# Nanobody mutations at an NTF2 family protein interface

The target is a nuclear transport factor 2 (NTF2) family protein from Actinomycetota, or possibly one domain of it. Its binding site spans helices, strands and loops, with hydrophobic and polar surfaces side by side.

Target sequence: MPMKWGVMELSDRYELTDLVGRLGRWLDEKQFDDARTVLTEDVEVRTAGGASRGVDVVAEQARRNHQVPTQHFITNPLIEVDGDRAAISANLLVVFAHEDGRRVLGEIYELEAARTADGWRISRVQARPIWEGTHV

Starting nanobody (VHH): QLQLVESGGGLVQAGGSMRLSCAASGSIISFEMGWHRQAPGKQRELVAAILGSSTYYDDSVKGRFTISRDNTKNTVYLQMNSLKVEDTAVYYCARITQTEFGDYDYWGQGTQVTVSS

Backbone model:
């Protein structure tokens, strides 16, 4: 059956799609001092290496891990909106461009977002690794 | 699952030399590889690391230890010269796997280095 969305939900889905793009660009453009433009104050991140909480902690982790040129390709987002919360599942392909080669991660992003006074912000990032590789 | 296997440890007299090797079961290109050590009663500490052509050394080993790697053999080395009793520790090889928001590491099982006076 086709899914129908009202005007408010279509606007939310458009804004959430934009937020996913802004997350990728925030990482690639190294705008870590501006983390509150994409993340909530109490953002949680879960990776294979553990979990962390708080926008400043998360931004510093991202800074440490994005010191080479990168490209985040966040595609095929599936968005479910429930009031002031949303769940987003997407494919991530990220390339870390080292001088001696390219490191590539293939992952699933499981994101949560919350509506704030300034718009939607990412409140949870979970990265599930699928594959990794290198290219010289 | 990536496997890291250290070798080359043992007993050596102070002032002597020793070379550790770490063989990886997969590619190490564009990954940060490191040697850590843990002495009895101490926390594990980073000793040396290599990423591309860039190297790092803890101040306690600068000028005495040299990290290197052979990407075609997926192997990392630690050449240890002018060894001191305080270098006695279990030495661990690690591959630091950076993700977007955190790291996780693959660790070897460790190799004992004992420096006698």
């Amino acid at each position: 059956m086709p899914m129908k969305w009202g005007v408010m939900e279509l606007s939310d889905r458009y804004e959430l799609t934009d937020l996913v793009g802004r997350l990728g660009r925030w990482l690639d453009e190294k705008q870590f001092d501006d983390a509150r433009t994409v993340l909530t104050e109490d953002v949680e991140v879960r990776t294979a290496g553990g979990a962390s909480r708080g926008v400043d902690v998360v931004a510093e982790q991202a800074r440490r891990n994005h010191q080479v040129p990168t490209q985040h390709f966040i595609t095929n987002p599936l968005i479910e909106v429930d009031g002031d919360r949303a769940a987003i599942s997407a494919n991530l392909l990220v390339v870390f461009a080292h001088e001696d080669g390219r490191r590539v991660l293939g992952e699933i992003y499981e994101l949560e977002a919350a509506r704030t006074a300034d718009g939607w912000r990412i409140s949870r990032v979970q990265a599930r690794p699928i594959w990794e590789g290198t290219h010289v | 699952q990536l496997q890291l296997v250290e070798s080359g440890g043992g007993l050596v007299q102070a002032g002597g030399s020793m070379r550790l090797s770490c063989a990886a079961s997969g590619s190490i290109i564009s990954f940060e590889m490191g040697w850590h050590r843990q002495a009895p009663g101490k926390q594990r500490e980073l000793v040396a690391a290599i990423l591309g052509s860039s190297t790092y050394y803890d101040d306690s080993v600068k000028g005495r230890f040299t990290i290197s790697r052979d990407n075609t053999k997926n192997t990392v080395y630690l050449q240890m010269n002018s060894l001191k009793v305080e270098d006695t520790a279990v030495y661990y090889c690690a591959r630091i796997t950076q993700t977007e928001f955190g790291d996780y590491d693959y660790w070897g099982q460790g190799t004992q280095v004992t420096v006698s006076s």

All structures and effects on binding described here come from computation, not measurement. Numbering is sequential along each chain, rather than by an antibody scheme. Mutations are always in the binder, whose binding loops are CDR1, CDR2 and CDR3. Each mutant is compared with the parent sequence, the best design up to that point.

## Gly52Ser + Asp103Ser

Q: Gly52 in CDR2 grazes target Asp100, and Asp103 in CDR3 hydrogen-bonds to target Asn65. What happens when both become serine?

A: Computed binding goes up, and both mutations are carried forward. Ser52 has no stable contact, Ser103 only brushes target Thr47 and Ala48, and the pose shifts, bringing CDR1 against target Pro129, Trp131 and Glu132. Neither serine's contacts explain the gain.

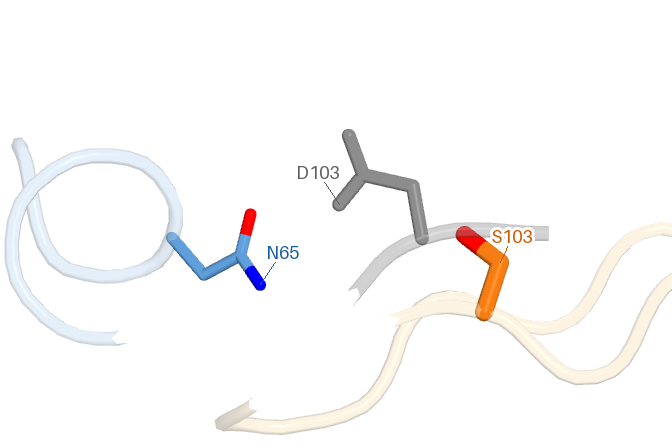
Asp103Ser is shown with the old side chain in gray, the new one in orange and target Asn65 in blue. The close-ups each come from a single predicted structure, whose polar contacts are dashed; a bond that most other predictions lack is treated as absent in the text.

## Phe101Leu

Q: Phe101 in CDR3 sits in a pocket of target Trp26, Leu27, Val45, Val58, Ala62 and Val125. How does leucine compare?

A: Predicted affinity decreases, so Phe101 stays. In a shifted pose, leucine gains a backbone hydrogen bond to target Gln61 but loses Trp26, Leu27 and Val58. It probably fills this hydrophobic pocket less completely.

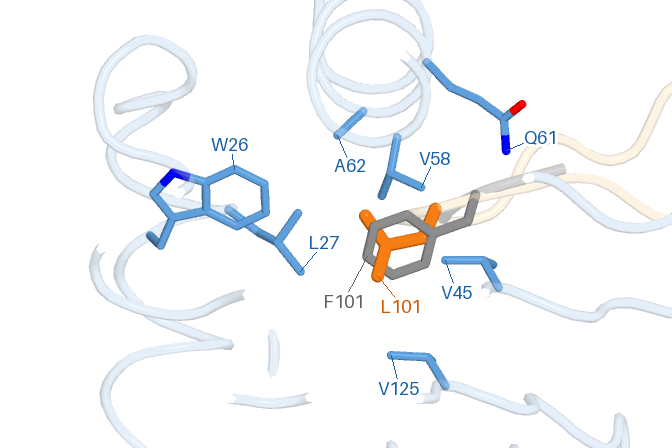
Phe101Leu is shown among target Trp26, Leu27, Val45, Val58, Gln61, Ala62 and Val125.

## Thr97Val + Gln98Tyr

Q: In CDR3, Thr97 touches target Pro129 and hydrogen-bonds to Glu132, while Gln98 hydrogen-bonds to target Asn65 and, through its backbone, Arg103. What do valine and tyrosine do here?

A: Computed binding is about the same, and the parent sequence stands. Val97 rests against target Leu105, Pro129 and Glu132, and Tyr98 keeps the backbone bond. New packing may offset the lost side-chain hydrogen bonds.

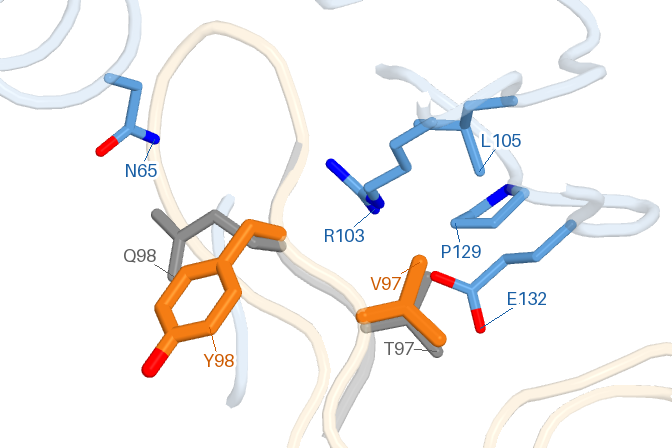
Thr97Val + Gln98Tyr appears with target Asn65, Arg103, Leu105, Pro129 and Glu132.

## Glu100Leu

Q: Glu100 in CDR3 lies against target His66, His72 and Tyr109 and hydrogen-bonds to His72, but is near the like-charged Glu107. What follows from substituting leucine?

A: Predicted affinity decreases sharply, and the mutation is dropped. No reliable pose emerges. Polar pairing here plausibly matters more than relief from charge repulsion.

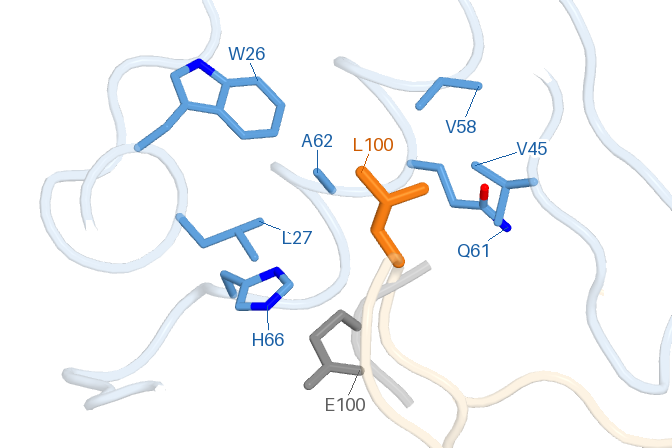
Glu100Leu is shown with target residues including Trp26, Leu27 and His66.

## Leu51Pro

Q: Leu51 in CDR2 contacts target Glu132, Gly133 and Thr134. How does proline fare?

A: This mutant is expected to be a weaker binder and is set aside. Pro51 makes no lasting contact, and the binder repositions. Proline has less reach and may also distort the start of the loop.

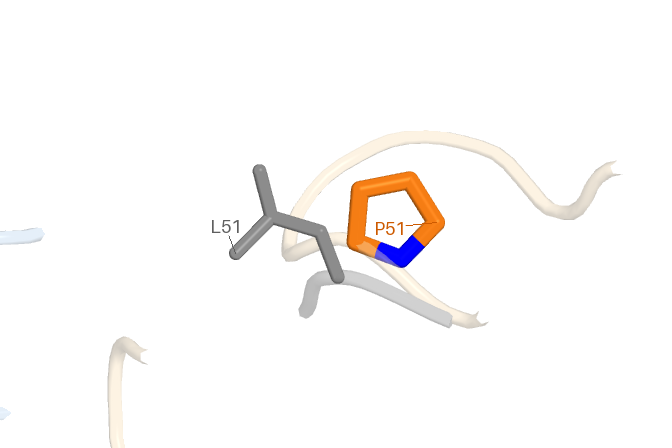
Leu51Pro is shown with the old binder laid onto the new pose and no target residue close enough to draw.

## Phe101His

Q: Binder Phe101 occupies the pocket around target Val45 and Val125. What if its ring is exchanged for histidine's?

A: The exchange is computed to be strongly unfavorable and is not kept. The binder cannot be placed with confidence. A smaller, more polar ring is probably a poor match for hydrophobic walls.

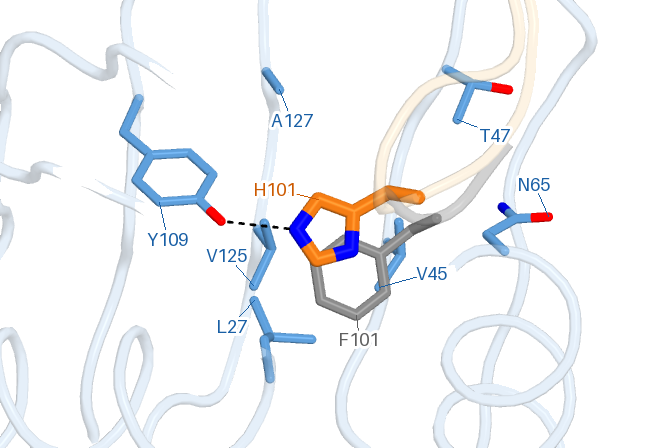
Phe101His appears with target residues including Leu27, Val45, Tyr109 and Val125.

## Glu100Asp

Q: Binder Glu100 meets target His66, His72 and Tyr109. What does shortening it to aspartate do?

A: Predicted affinity increases, and Asp100 joins the parent sequence. It hydrogen-bonds to target His66 and Tyr109 as well as His72, suggesting that the shorter chain positions its carboxylate better. The pose also shifts, setting binder Ile29 against target Asp100, Thr134 and Val136.

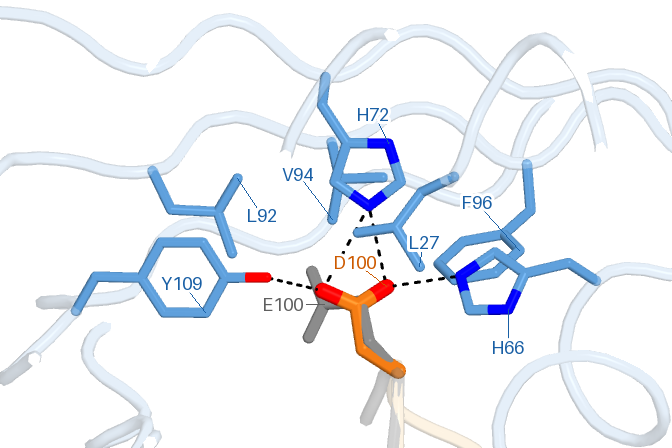
Glu100Asp is shown with target residues including Leu27, His66, His72 and Tyr109.

## Phe101Thr + Tyr106Arg

Q: In CDR3, Phe101 now contacts target Val45, Val58, Ala62 and Val125, while Tyr106 skims target Glu132. What comes of threonine and arginine, respectively?

A: Computed binding goes down steeply, and neither is retained. There is no dependable pose. Threonine may be too small and polar for the pocket, although arginine could share responsibility.

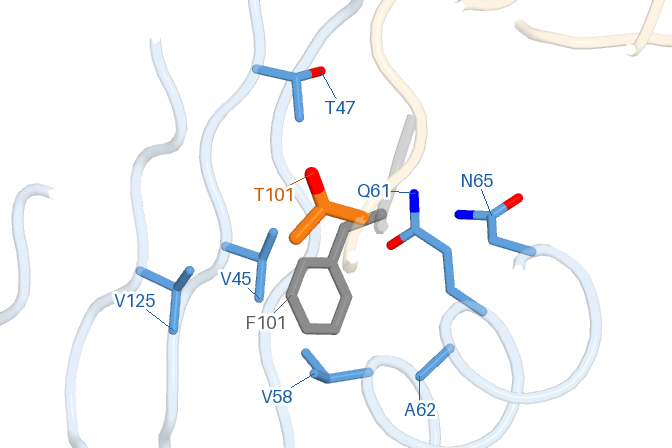
Phe101Thr appears with target residues including Val45, Val58, Ala62 and Val125.

## Ser30Gly + Ser53Gly

Q: Ser30 in CDR1 touches target His98 and hydrogen-bonds to target Asp100, Gly101 and Arg103; Ser53 in CDR2 hydrogen-bonds to target Glu99. What if both become glycine?

A: Predicted affinity is essentially unchanged, so the serines remain. Gly30 makes backbone hydrogen bonds to target His98 and Arg103, while Gly53 has no steady contact. The hydroxyls seem to add little net benefit.

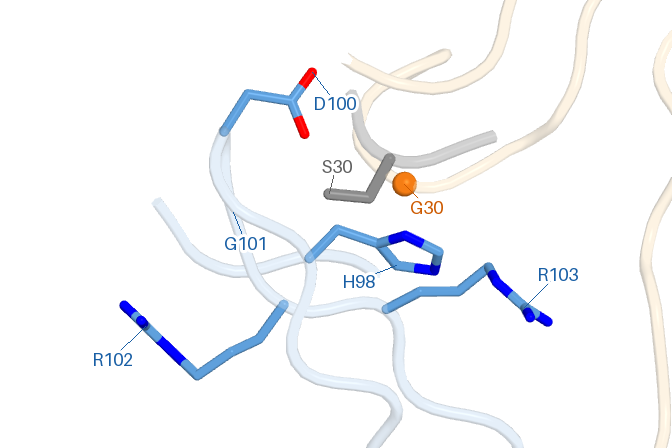
Ser30Gly is shown beside target His98, Asp100, Gly101, Arg102 and Arg103.

## Ile29Tyr + Asp100Trp

Q: Ile29 in CDR1 leans on target Asp100, Thr134 and Val136, and the binder's own Asp100 bonds to target His66, His72 and Tyr109. How do tyrosine and tryptophan compare?

A: A much weaker binder is expected, and the parent sequence stands. No trustworthy pose is found. Tryptophan probably crowds the polar site and cannot reproduce the carboxylate's bonds, but its effect is not separated from tyrosine's.

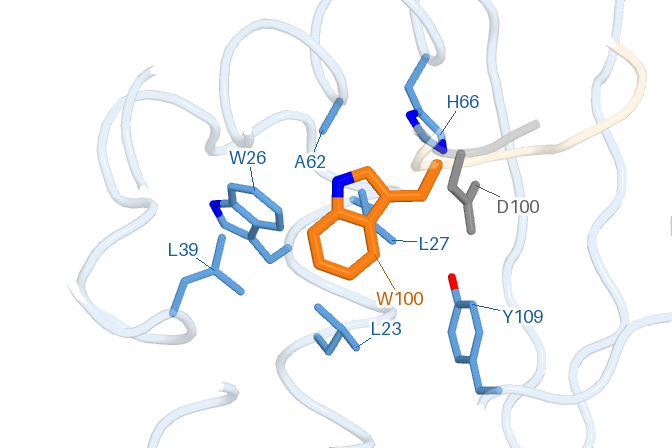
Asp100Trp appears with target residues including Trp26, Leu27, His66 and Tyr109.

## Leu51Asp + Phe101Trp

Q: Binder Leu51 now touches target His98, and Phe101 sits in the hydrophobic pocket. What results from aspartate at 51 and tryptophan at 101?

A: The pair is computed to be unfavorable and is discarded. Asp51 loses contact, whereas Trp101 additionally reaches target Leu27, Gln61 and Tyr109. The pose moves, and binder Ile29 loses its packing. Losses outside the pocket may outweigh the larger ring's added contacts.

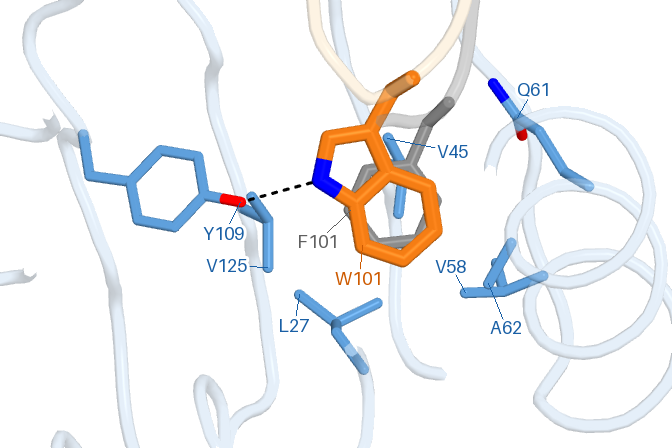
Phe101Trp is shown among target Leu27, Val45, Val58, Gln61, Ala62, Tyr109 and Val125.

## Ser53Lys + Arg95His

Q: Binder Ser53 hydrogen-bonds to target Glu99, and Arg95 in CDR3 forms a salt bridge with target Glu132. What is the effect of lysine and histidine?

A: Predicted affinity decreases greatly, so both are dropped. The pose is too uncertain to assign contacts. Histidine, shorter and mostly neutral, would probably lose the salt bridge, though lysine may also contribute.

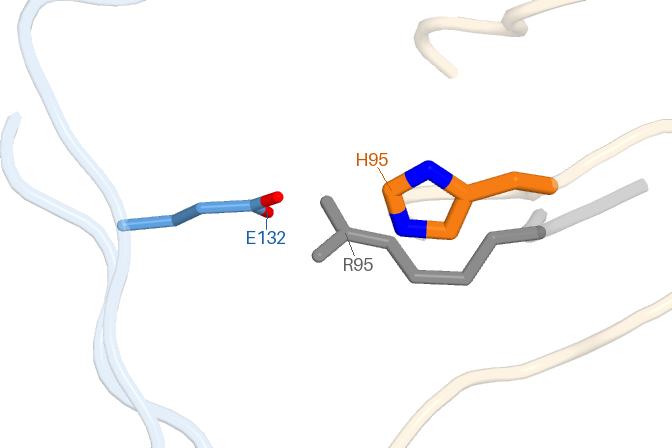
Arg95His is shown with target Glu132.

## Glu32Ser

Q: Glu32 in CDR1 has no stable target contact. What does serine change?

A: Computed binding holds roughly level, and Glu32 stays. Ser32 makes a backbone hydrogen bond to target Glu132. The pose shifts, exchanging binder Ile29's contacts for new ones through Ser30 and Phe31, apparently an even trade.

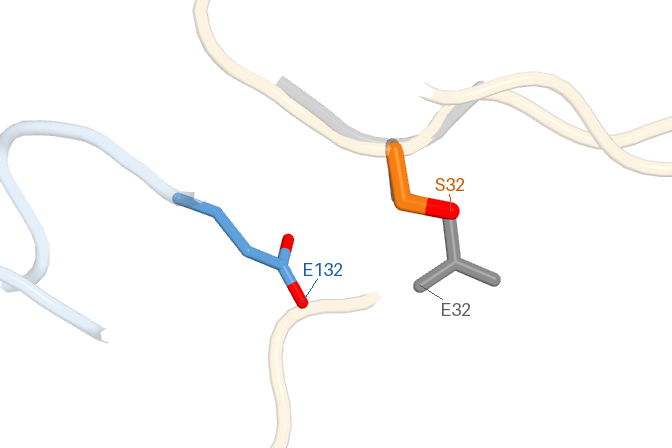
Glu32Ser appears with target Glu132, the old binder laid onto the new pose.

## Thr97Asn + Thr99His

Q: In CDR3, Thr97 lightly contacts target Arg103, Leu105 and Glu132, while Thr99 touches target Leu105 and bonds through its backbone to Asn65. How do asparagine and histidine fare?

A: Computed binding goes down markedly, and both threonines stay. Asn97 makes only glancing contact. His99 keeps the backbone bond and hydrogen-bonds to target Glu107, but loses Leu105; binder Ser52, Ser53 and Gln98 also lose contacts. The larger side chains may disturb how the loop sits.

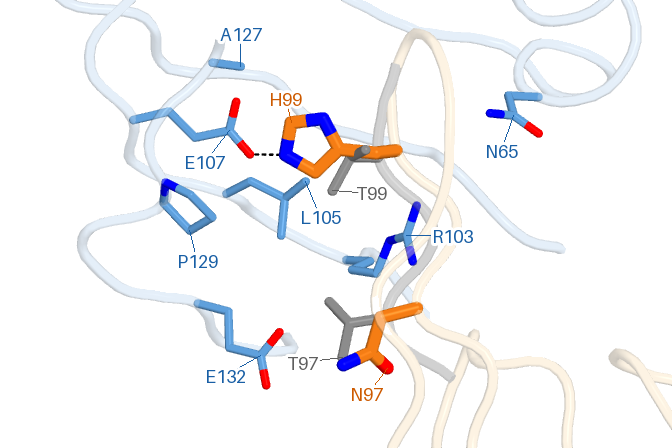
Thr97Asn + Thr99His is shown with target residues including Asn65, Arg103, Leu105, Glu107 and Glu132.

## Gly102Ser

Q: Gly102 in CDR3 makes a backbone hydrogen bond to target Asn65. What happens with serine?

A: Predicted affinity decreases, so glycine remains. Ser102 keeps that bond and touches target Thr47, but the binder loses contacts with target Glu99 and Thr134. Glycine's small size or flexibility may help the other loops settle.

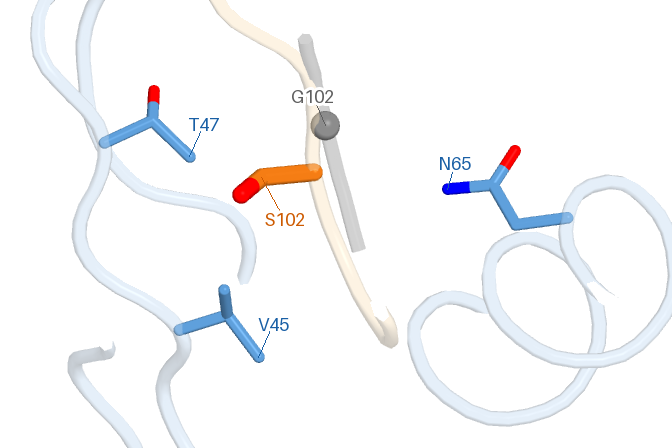
Gly102Ser appears beside target Val45, Thr47 and Asn65.

## Ile29Ser + Ser30Lys

Q: Binder Ile29 contacts target Asp100, Thr134 and Val136, while Ser30 nestles against target His98, Asp100, Gly101 and Arg103. What if they become serine and lysine?

A: This mutant is expected to be a far weaker binder and is not kept. Ser29 scarcely reaches target Asp100, Lys30 touches only target Gly101, and CDR2 loses contacts too. Reduced packing and lysine's bulk could both contribute.

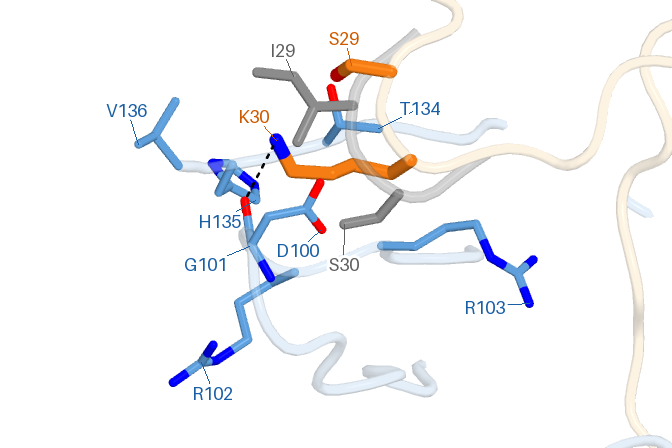
Ile29Ser + Ser30Lys is shown with target residues including Asp100, Gly101, Arg103, Thr134 and Val136.

## Ser27His + Phe101Tyr

Q: Ser27 in CDR1 grazes target Thr134, and binder Phe101 contacts target Val45, Val58, Ala62 and Val125. How do histidine and tyrosine compare?

A: The pair is computed to be favorable and enters the parent sequence. His27 rests on target Gly133, and Tyr101 keeps the same pocket partners. Added CDR1 packing or a snugger ring could be responsible; neither mutation is tested alone.

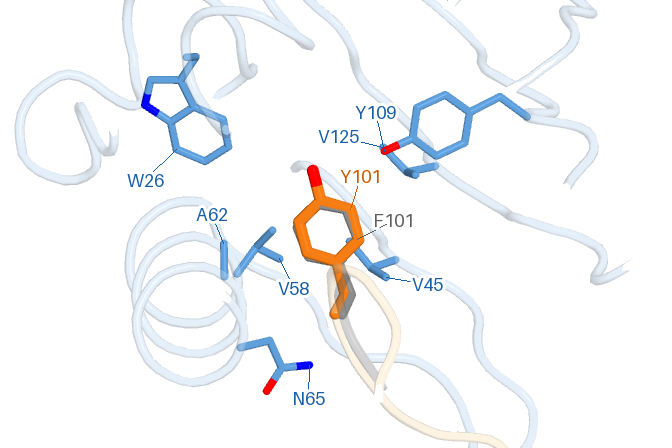
Phe101Tyr appears with target residues including Val45, Val58, Ala62 and Val125.

## Asp100Ala + Tyr101Phe

Q: Binder Asp100 hydrogen-bonds to target His66, His72 and Tyr109, next to binder Tyr101 in the pocket. What follows from alanine and phenylalanine?

A: Predicted affinity decreases steeply, and the parent sequence stands. Ala100 touches only target Leu27, while Phe101 still fills the pocket. Since earlier parents accommodate phenylalanine, the missing carboxylate is the likelier cause, though it is not isolated here.

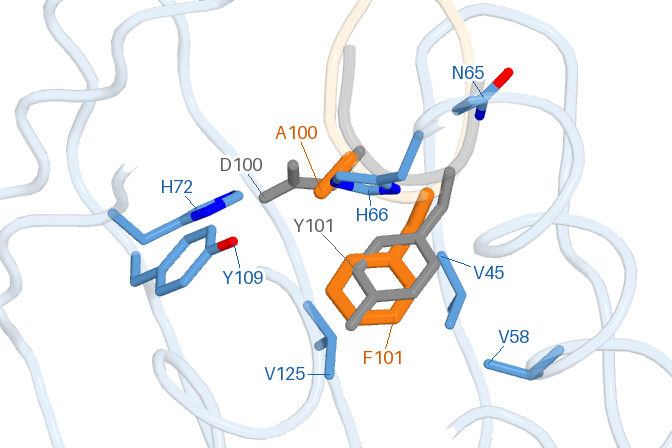
Asp100Ala + Tyr101Phe is shown with target residues including Val45, His66, His72 and Tyr109.

## The resulting design

The best design carries Ser27His + Gly52Ser + Glu100Asp + Phe101Tyr + Asp103Ser. It is expected to be a much stronger binder than the starting nanobody, although its interface is predicted with only moderate confidence.

Final sequence: QLQLVESGGGLVQAGGSMRLSCAASGHIISFEMGWHRQAPGKQRELVAAILSSSTYYDDSVKGRFTISRDNTKNTVYLQMNSLKVEDTAVYYCARITQTDYGSYDYWGQGTQVTVSS

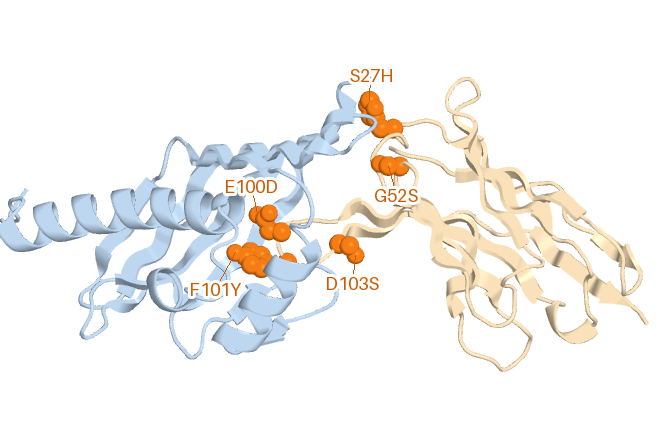
The whole final complex is shown with the target in pale blue, the binder in pale orange and the side chains that differ from the start as orange spheres.

## What this target wants from a binder

The predictions favor a CDR3 that serves two neighboring surfaces. At binder position 100, a short acidic side chain suits target His66, His72 and Tyr109. At 101, tyrosine or phenylalanine suits the pocket of target Val45, Val58, Ala62 and Val125. Flanking them, binder Thr99 and Gly102 hold target Asn65 through their backbones, while binder Arg95 pairs with target Glu132.

In the other loops, the predictions favor hydrophobic Leu51 and, on evidence from paired mutations, hydrophobic Ile29 with a small residue at 30. His27, Ser52 and Ser103 are likewise supported only as members of pairs.

The predictions argue against leucine at 100, leucine or histidine at 101, proline at 51 and serine at 102. Paired mutations also caution against alanine or tryptophan at 100, threonine or tryptophan at 101, added bulk at 30, 97 or 99, and replacing Arg95. An extra local contact appears to be worth little if other loops lose their hold.